Our target was a DUF4160 domain-containing protein from Sulfobacillus thermosulfidooxidans, and our binder was a nanobody, numbered here sequentially along its chain.

The target sequence: MPKIAEWGRIRIYMYYPPKEHPPCHIHIKGIGCEVSVDFLGNILKGISICFSTSEWKNVMNWINNHQKELQENCTRAQNHRNLNSIPYP

The starting design: DVQLVESGGGLVQAGGSLGLSCAASGTTISRARMGWYRQAPGKQREMVATSEAYGTTFYADSAKGRFTISRDNAKNTVYLQMNSLKPEDTAVYYCNYQIGLSDYGADSYWGQGTQVTVSS

Structure prediction before any mutation:
């Protein structure tokens, strides 16, 4: 299960096909929490209130700051290539 | 104010081809998810093709191998090339623009639609 980022209790994963479906998305995991979101911030599974407000804002800011890297990883995952780690913040 | 104007629709015989265009104004498309959707009479609107901001594309199974989404950021325009058209492709085709990454989710905008009719 490829982890592409982590900070604090947050762990972020992107899965390979065929387990992943469009649109491009990531899984955000914490202690007892999992939410999947696309790169526009739409929640696909789970509920964001599982995370604190500040944690959720930090994740959204991180997604916004790393659009190019996230999109590249989505393409790499579709081609079954190793994914790149993305730094925090 | 974001506006999307579709063009290129029309009547075409089965097996033919048609190219759709969607010109955007009031924004740039370079950082947006762009998409083509269609709605046939009596059916729900369905995704046909989407283009993520940095080039990843997705297609409905019914469109794979026949349709190609592309974009020209300099012209602020997204395209749908439709080949090997079938009567089942008859629908109003809509351009979709999605942008934003905030606590409120993405903003979504739609064009007025362009009719595609495929005769057998």
């Amino acid at each position: 299960m490829p982890k592409i980022a982590e900070w604090g209790r947050i762990r972020i994963y992107m899965y390979y096909p065929p387990k992943e479906h469009p649109p491009c998305h990531i899984h955000i995991k914490g202690i007892g929490c999992e939410v999947s979101v696309d790169f526009l911030g739409n929640i696909l599974k789970g509920i964001s209130i599982c995370f604190s407000t500040s944690e959720w804002k930090n994740v959204m800011n991180w997604i916004n700051n790393h659009q190019k890297e996230l999109q590249e990883n989505c393409t790499r995952a579709q081609n079954h290539r190793n994914l790149n780690s993305i730094p925090y913040p | 104010d974001v506006q999307l104007v579709e063009s290129g629709g029309g009547l075409v015989q089965a097996g033919g081809s048609l190219g759709l265009s969607c010109a955007a104004s009031g924004t740039t498309i370079s950082r947006a998810r762009m998409g083509w959707y269609r709605q046939a009479p009596g059916k729900q609107r369905e995704m046909v093709a989407t283009s993520e901001a940095y080039g990843t594309t997705f297609y409905a199974d019914s469109a794979k191998g026949r349709f190609t989404i592309s974009r020209d950021n300099a012209k602020n325009t997204v395209y749908l090339q439709m080949n090997s058209l079938k009567p089942e492709d008859t629908a109003v085709y809509y351009c979709n623009y999605q942008i934003g990454l905030s606590d409120y989710g993405a903003d979504s905008y739609w064009g007025q639609g362009t009719q595609v009719t495929v005769s057998s």

The nanobody sat across a patch of target loops and helices. In CDR1, R33 lay against target P23 and L40 and formed a salt bridge with D38. CDR2 stretched from the target's P22–C24 loop to the helix running from Q67 to Q78. From CDR3, L101 touched target N64, A106 touched L40, and D103 paired with K57.

Nothing was measured in a lab: the structures were predicted, and every outcome was a computed judgment of the interface.

## Design 1: E52Y

We began in CDR2, where E52 rested against target C24 and Q71 and hydrogen-bonded to Q71. Against the starting design, E52Y likely lost on predicted binding. The model could not place the variant reliably. Perhaps the larger ring could not be accommodated among these particular neighbours.

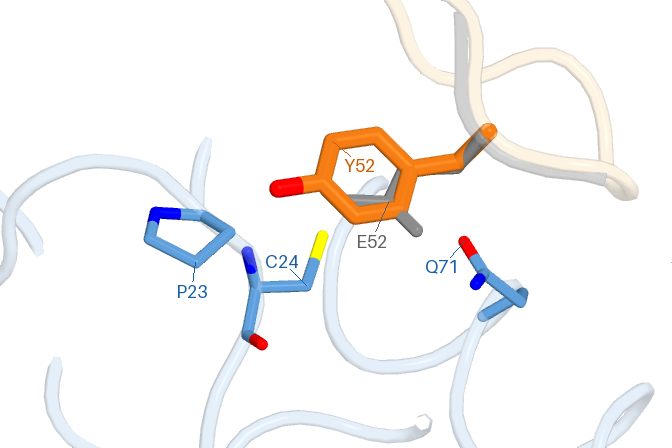
E52Y is overlaid on the earlier pose near target P23, C24 and Q71, with the old side chain gray, the new one orange and target residues blue. Throughout, dashed lines are the polar contacts of just the one model drawn; some don't hold up in repeat predictions, and the text doesn't count them.

## Design 2: E52N and F58D

Here E52N replaced that same glutamate, while F58D removed a ring lying against target P22, P23, C24 and Q78. With these edits, predicted affinity fell. No dependable pose emerged. Aspartate would be a poor partner for prolines, but either edit could have been responsible.

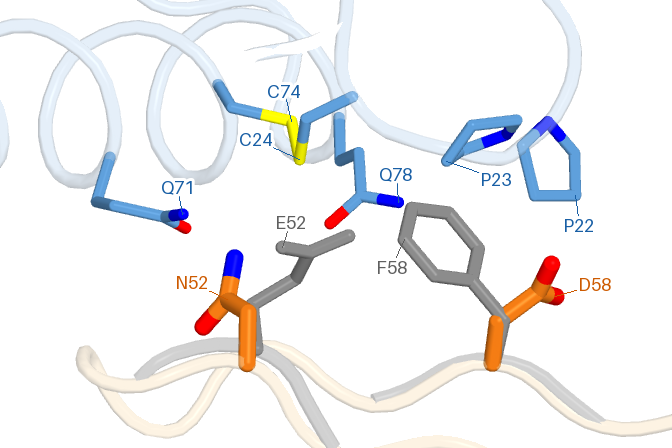
E52N and F58D are overlaid on the earlier pose, with target P22, P23, C24, Q71, C74 and Q78.

## Design 3: E52D

E52D kept the charge but shortened the side chain that reached target C24 and Q71. For predicted binding, it was detrimental. The placement was again uncertain. Charge alone was apparently not enough, and aspartate may have been too short to reach Q71.

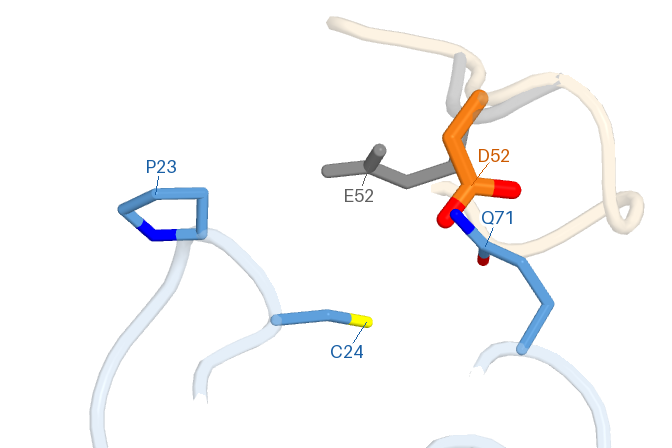
E52D is overlaid on the earlier pose beside target P23, C24 and Q71.

## Design 4: Y54V and F58S

Y54V replaced a ring resting on target Q67, K68 and Q71, and F58S replaced the ring on the proline loop. At a glance, the pair seemed to hurt predicted binding. The model found no convincing arrangement. Smaller side chains probably covered less of the target, though we could not separate the edits.

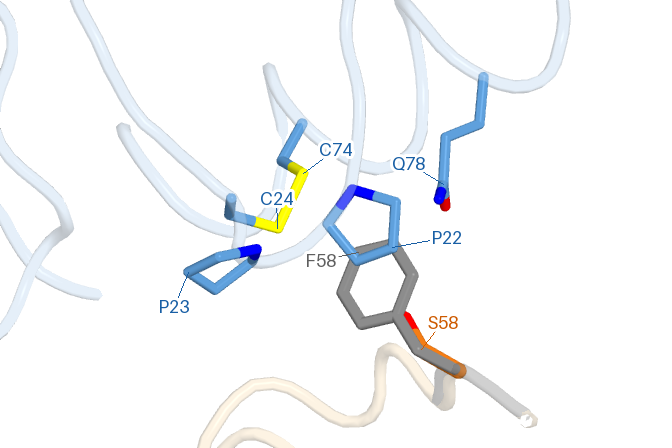
F58S is overlaid on the earlier pose, with target P22, P23, C24, C74 and Q78.

## Design 5: R33Q and E52Y

R33Q removed the arginine that touched target P23 and L40 and paired with D38, while E52Y again replaced the glutamate at C24 and Q71. For this variant, the predicted strength of binding grew, and it became the working design.

Q33 kept contact with target L40. Y52 lay against C24, F39 and Q71 and hydrogen-bonded to the C24 backbone. Binder M47 reached target P22, and Y54 and T56 gained hydrogen bonds with Q71, although T56 left C24 and A106 left L40.

Remember that E52Y alone had lost. With tyrosine in place, R33Q made the difference, perhaps because the shorter glutamine left room for the ring. R33Q was never tried by itself.

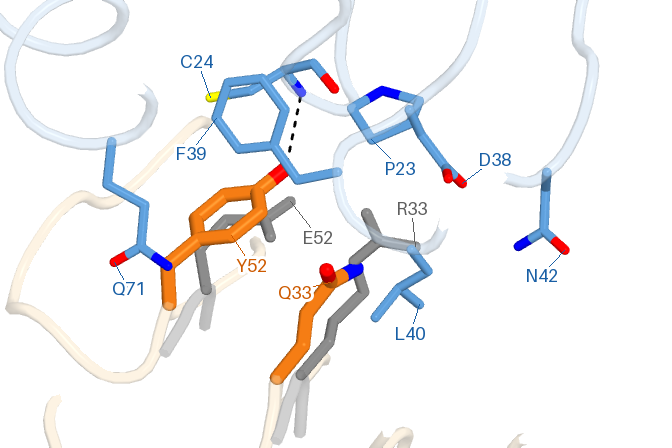
E52Y and R33Q are shown with target P23, C24, D38, F39, L40, N42 and Q71.

## Design 6: S102K

In CDR3, S102 made a backbone-to-backbone hydrogen bond with target L40 and also bonded to the backbone of G41. Against the working design, S102K likely won on predicted binding, and it was carried forward. Lysine kept the L40 bond but lost the one to G41, and binder F58 slipped off target C74. These contacts did not explain the gain.

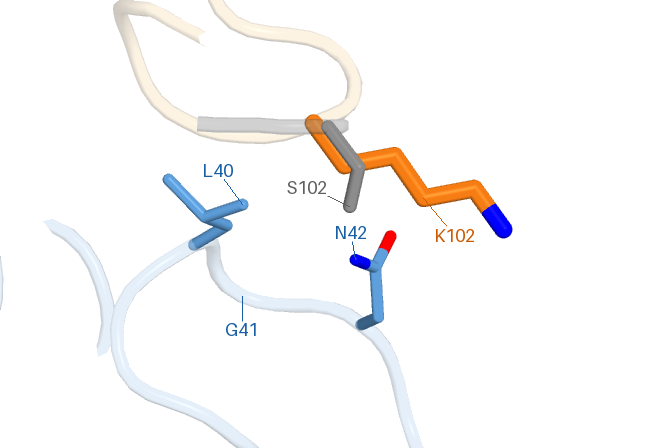
S102K is shown beside target L40, G41 and N42.

## Design 7: Y52M

Y52 now touched target P23, C24, F39 and Q71 and bonded to the C24 backbone. Through Y52M, the binder's predicted affinity dropped. Methionine retained C24, F39 and Q71 but lost P23 and the hydrogen bond, while binder F58 lost target Q78. In this setting, a broad ring with a hydroxyl probably fitted better than a flexible, nonpolar chain.

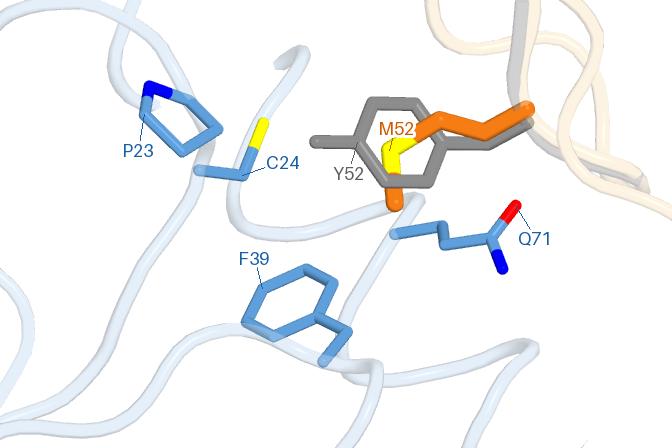
Y52M is shown with target P23, C24, F39 and Q71.

## Design 8: F58M and Q98F

F58M changed the ring on target P22, P23, C24 and Q78, and Q98F changed a CDR3 residue touching L40. For computed binding, the combination was detrimental. Yet M58 kept those partners and added C74, and F98 still touched L40. The contacts gave no clear reason, and touching more of the target had not ensured a better prediction.

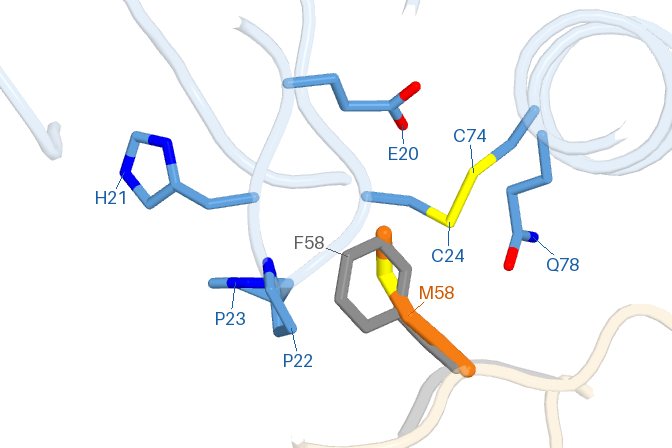
F58M is shown with target E20, H21, P22, P23, C24, C74 and Q78.

## Design 9: L101T

L101 nestled against target L40, M60 and N64. A quick look at L101T suggested that it badly hurt predicted binding. The model could no longer settle on a pose. This edit came alone, so the inference was fairly direct: the target's leucine and methionine probably needed a hydrophobic partner, and threonine was too short and polar.

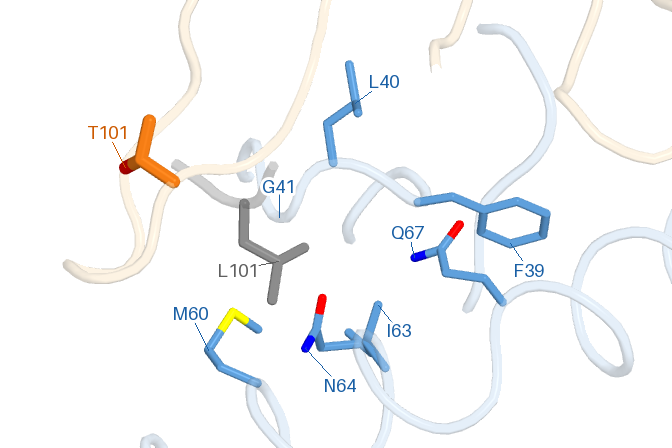
L101T is overlaid on the earlier pose, with target F39, L40, G41, M60, I63, N64 and Q67.

## Design 10: T57R

Binder T57 hydrogen-bonded to target Q78 through its backbone. For the T57R variant, predicted binding strength persisted at about the same level, and we kept the working design. Arginine made the same bond. Because that contact used the main chain, the side chain probably mattered little.

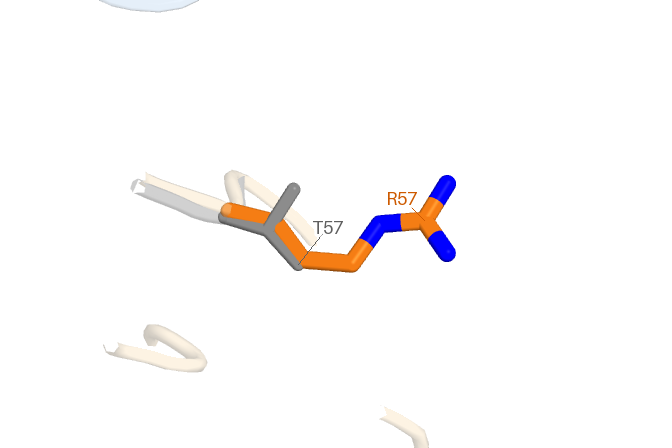
T57R is shown with no target residue close enough to be drawn.

## Design 11: Y54S and F58Y

Y54S removed the ring on target Q67, K68 and Q71, while F58Y added a hydroxyl to the ring on P22, P23, C24 and Q78. Against the working design, the pair likely lost heavily on predicted binding. No trustworthy pose remained. Serine would leave much of the helix uncovered, but the added hydroxyl could also have contributed.

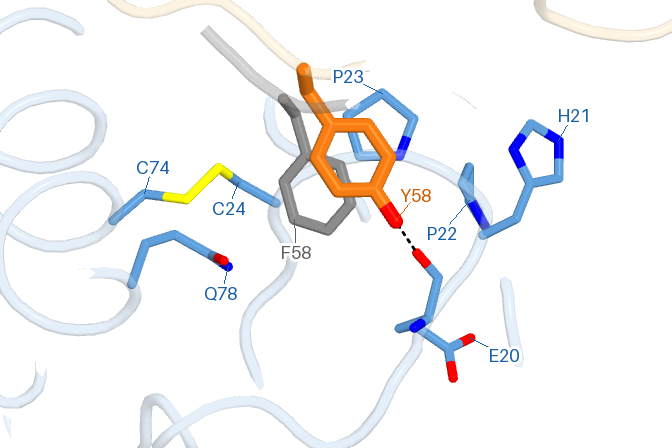
F58Y is shown with target E20, H21, P22, P23, C24, C74 and Q78.

## Design 12: A53P and D103G

A53P changed a residue that only grazed target Q71. D103G changed one that by now had no consistent target partner. With these edits, predicted affinity rose, and both entered the working design.

P53 settled against Q71, while G103 made no lasting contact. Binder Y54 gained target E72 and a backbone hydrogen bond to T75, and T56 reached P23. In exchange, Q33 eased off L40, and Y52 lost F39 and its bond to C24. Proline may have stiffened CDR2, or glycine may have relaxed CDR3, but neither was tested alone.

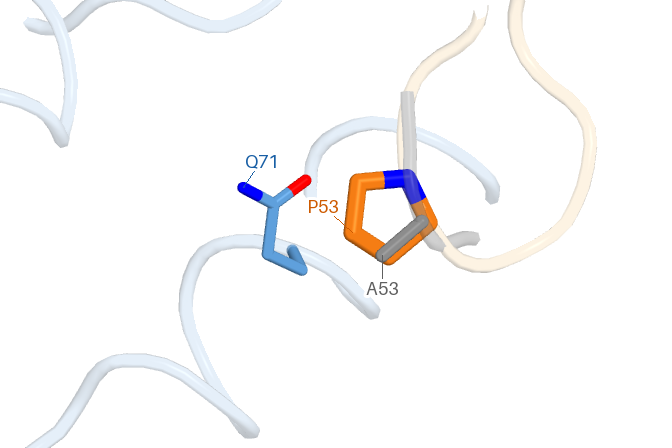
A53P is shown beside target Q71, with the old binder overlaid on the new pose.

## Design 13: K102W and Y104N

At this point K102 bonded to the target's L40 backbone and to N42, while Y104 lay on M60, N61 and N64 and hydrogen-bonded to N61. For predicted binding, K102W with Y104N was detrimental.

The pose shifted, leaving W102 against target N64 and N104 without a steady partner. Binder Q33 regained L40, and Y52 recovered F39 and its C24 bond, but Y52 lost P23, P53 lost Q71 and Y54 lost E72. Those recoveries apparently could not offset the weakened CDR3 hold, whichever edit caused it.

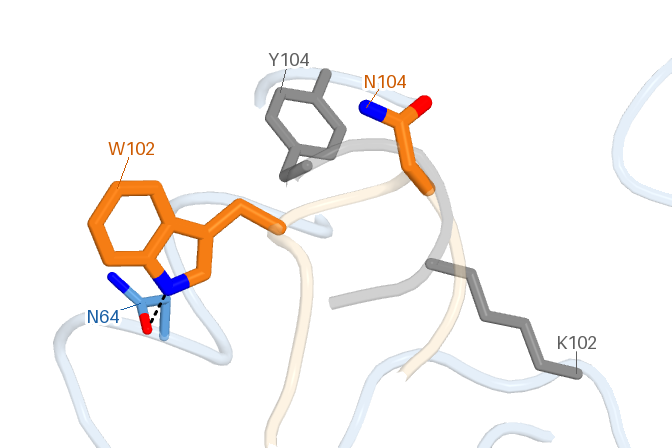
K102W and Y104N are shown with target N64, the old binder overlaid on the new pose.

## Design 14: Y54K and G55R

Y54K replaced the ring on target K68, Q71 and E72, and G55R replaced a glycine just brushing T75. On a quick reading, the pair seemed to hurt predicted binding severely. The binder had no reliable placement. Added positive charge near K68, the missing ring and crowding at the former glycine were all possible causes.

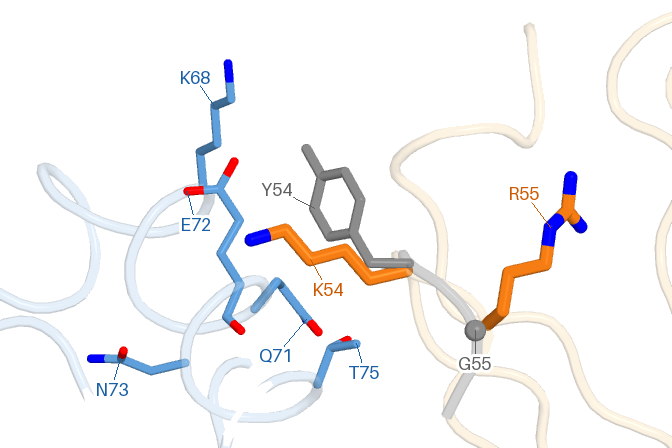
Y54K and G55R are overlaid on the earlier pose, with target K68, Q71, E72, N73 and T75.

## Design 15: Q33R and P53A

Q33R and P53A restored the starting residues where Q33 skimmed target L40 and P53 rested on Q71. For this variant, predicted binding strength shrank sharply. The pose was uncertain. Arginine again accompanied Y52, as in design 1, which fitted the idea that they were incompatible, though losing proline may also have mattered.

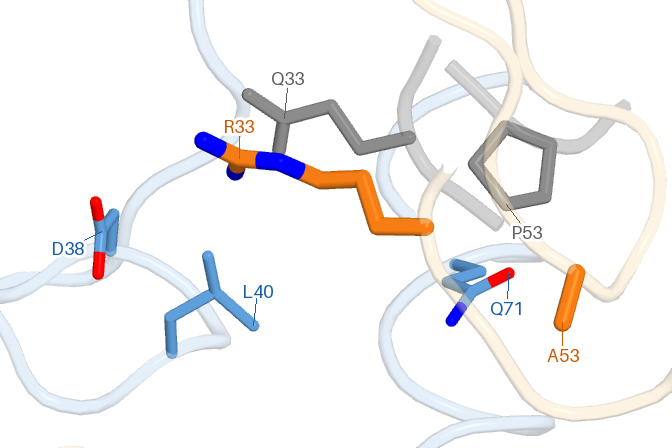
Q33R and P53A are shown with target D38, L40 and Q71.

## Design 16: G55I and Y104F

G55I enlarged the glycine near target T75, and Y104F removed the hydroxyl from the ring that lay on M60, N61 and N64 and bonded to N61. Against the working design, these edits likely lost by a wide margin on predicted binding. No credible pose appeared. Phenylalanine could not supply that side-chain hydrogen bond, and isoleucine may have strained CDR2, so the cause remained open.

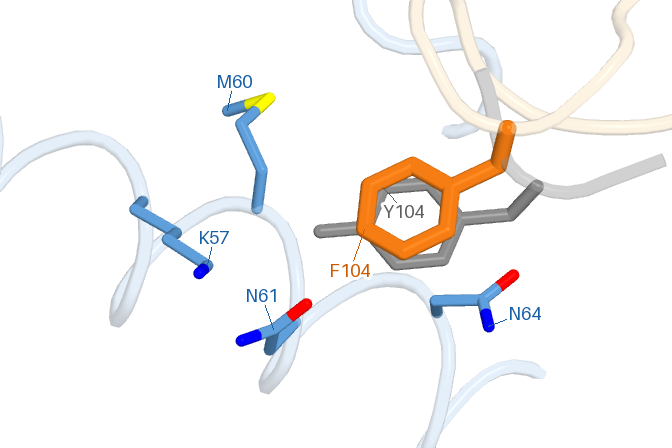
Y104F is shown with target K57, M60, N61 and N64.

## What the predictions favored

The best was design 12, carrying R33Q, E52Y, A53P, S102K and D103G. Its predicted binding was far better than the start's, although its interface earned only moderate confidence.

The final sequence: DVQLVESGGGLVQAGGSLGLSCAASGTTISRAQMGWYRQAPGKQREMVATSYPYGTTFYADSAKGRFTISRDNAKNTVYLQMNSLKPEDTAVYYCNYQIGLKGYGADSYWGQGTQVTVSS

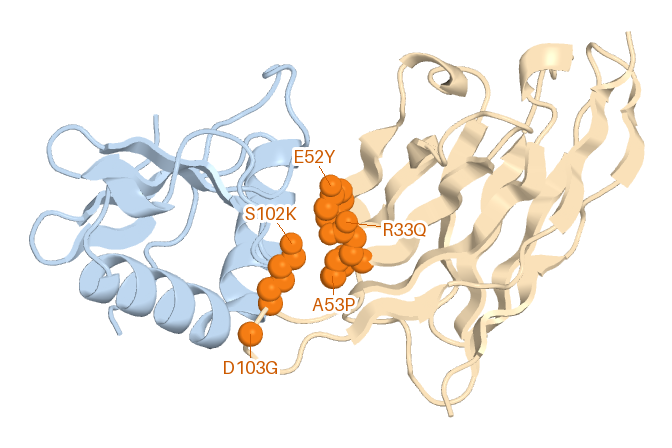
The final complex is shown with the target pale blue, the binder pale orange and the side chains that differ from the start as orange spheres.

So what did this target want? In CDR2, the predictions favored aromatic coverage: Y52 and F58 on the target's proline loop, and Y54 on the helix around Q71, with P53 and T56 packed alongside. Y52 paid off with glutamine at binder position 33. Every design replacing Y54, G55 or F58 lost, though always with another edit present.

In CDR3, they favored hydrophobic L101 against target L40, M60, I63 and N64, lysine at 102 bonding to the L40 backbone and N42, and tyrosine at 104 bonding to N61. Binder position 57 tolerated arginine, and R31 remained an untested like-charge neighbour of target K68.

The predictions argued against pairing R33 with Y52, trading the CDR2 rings for small or charged residues, and, most clearly, putting a small polar side chain at 101.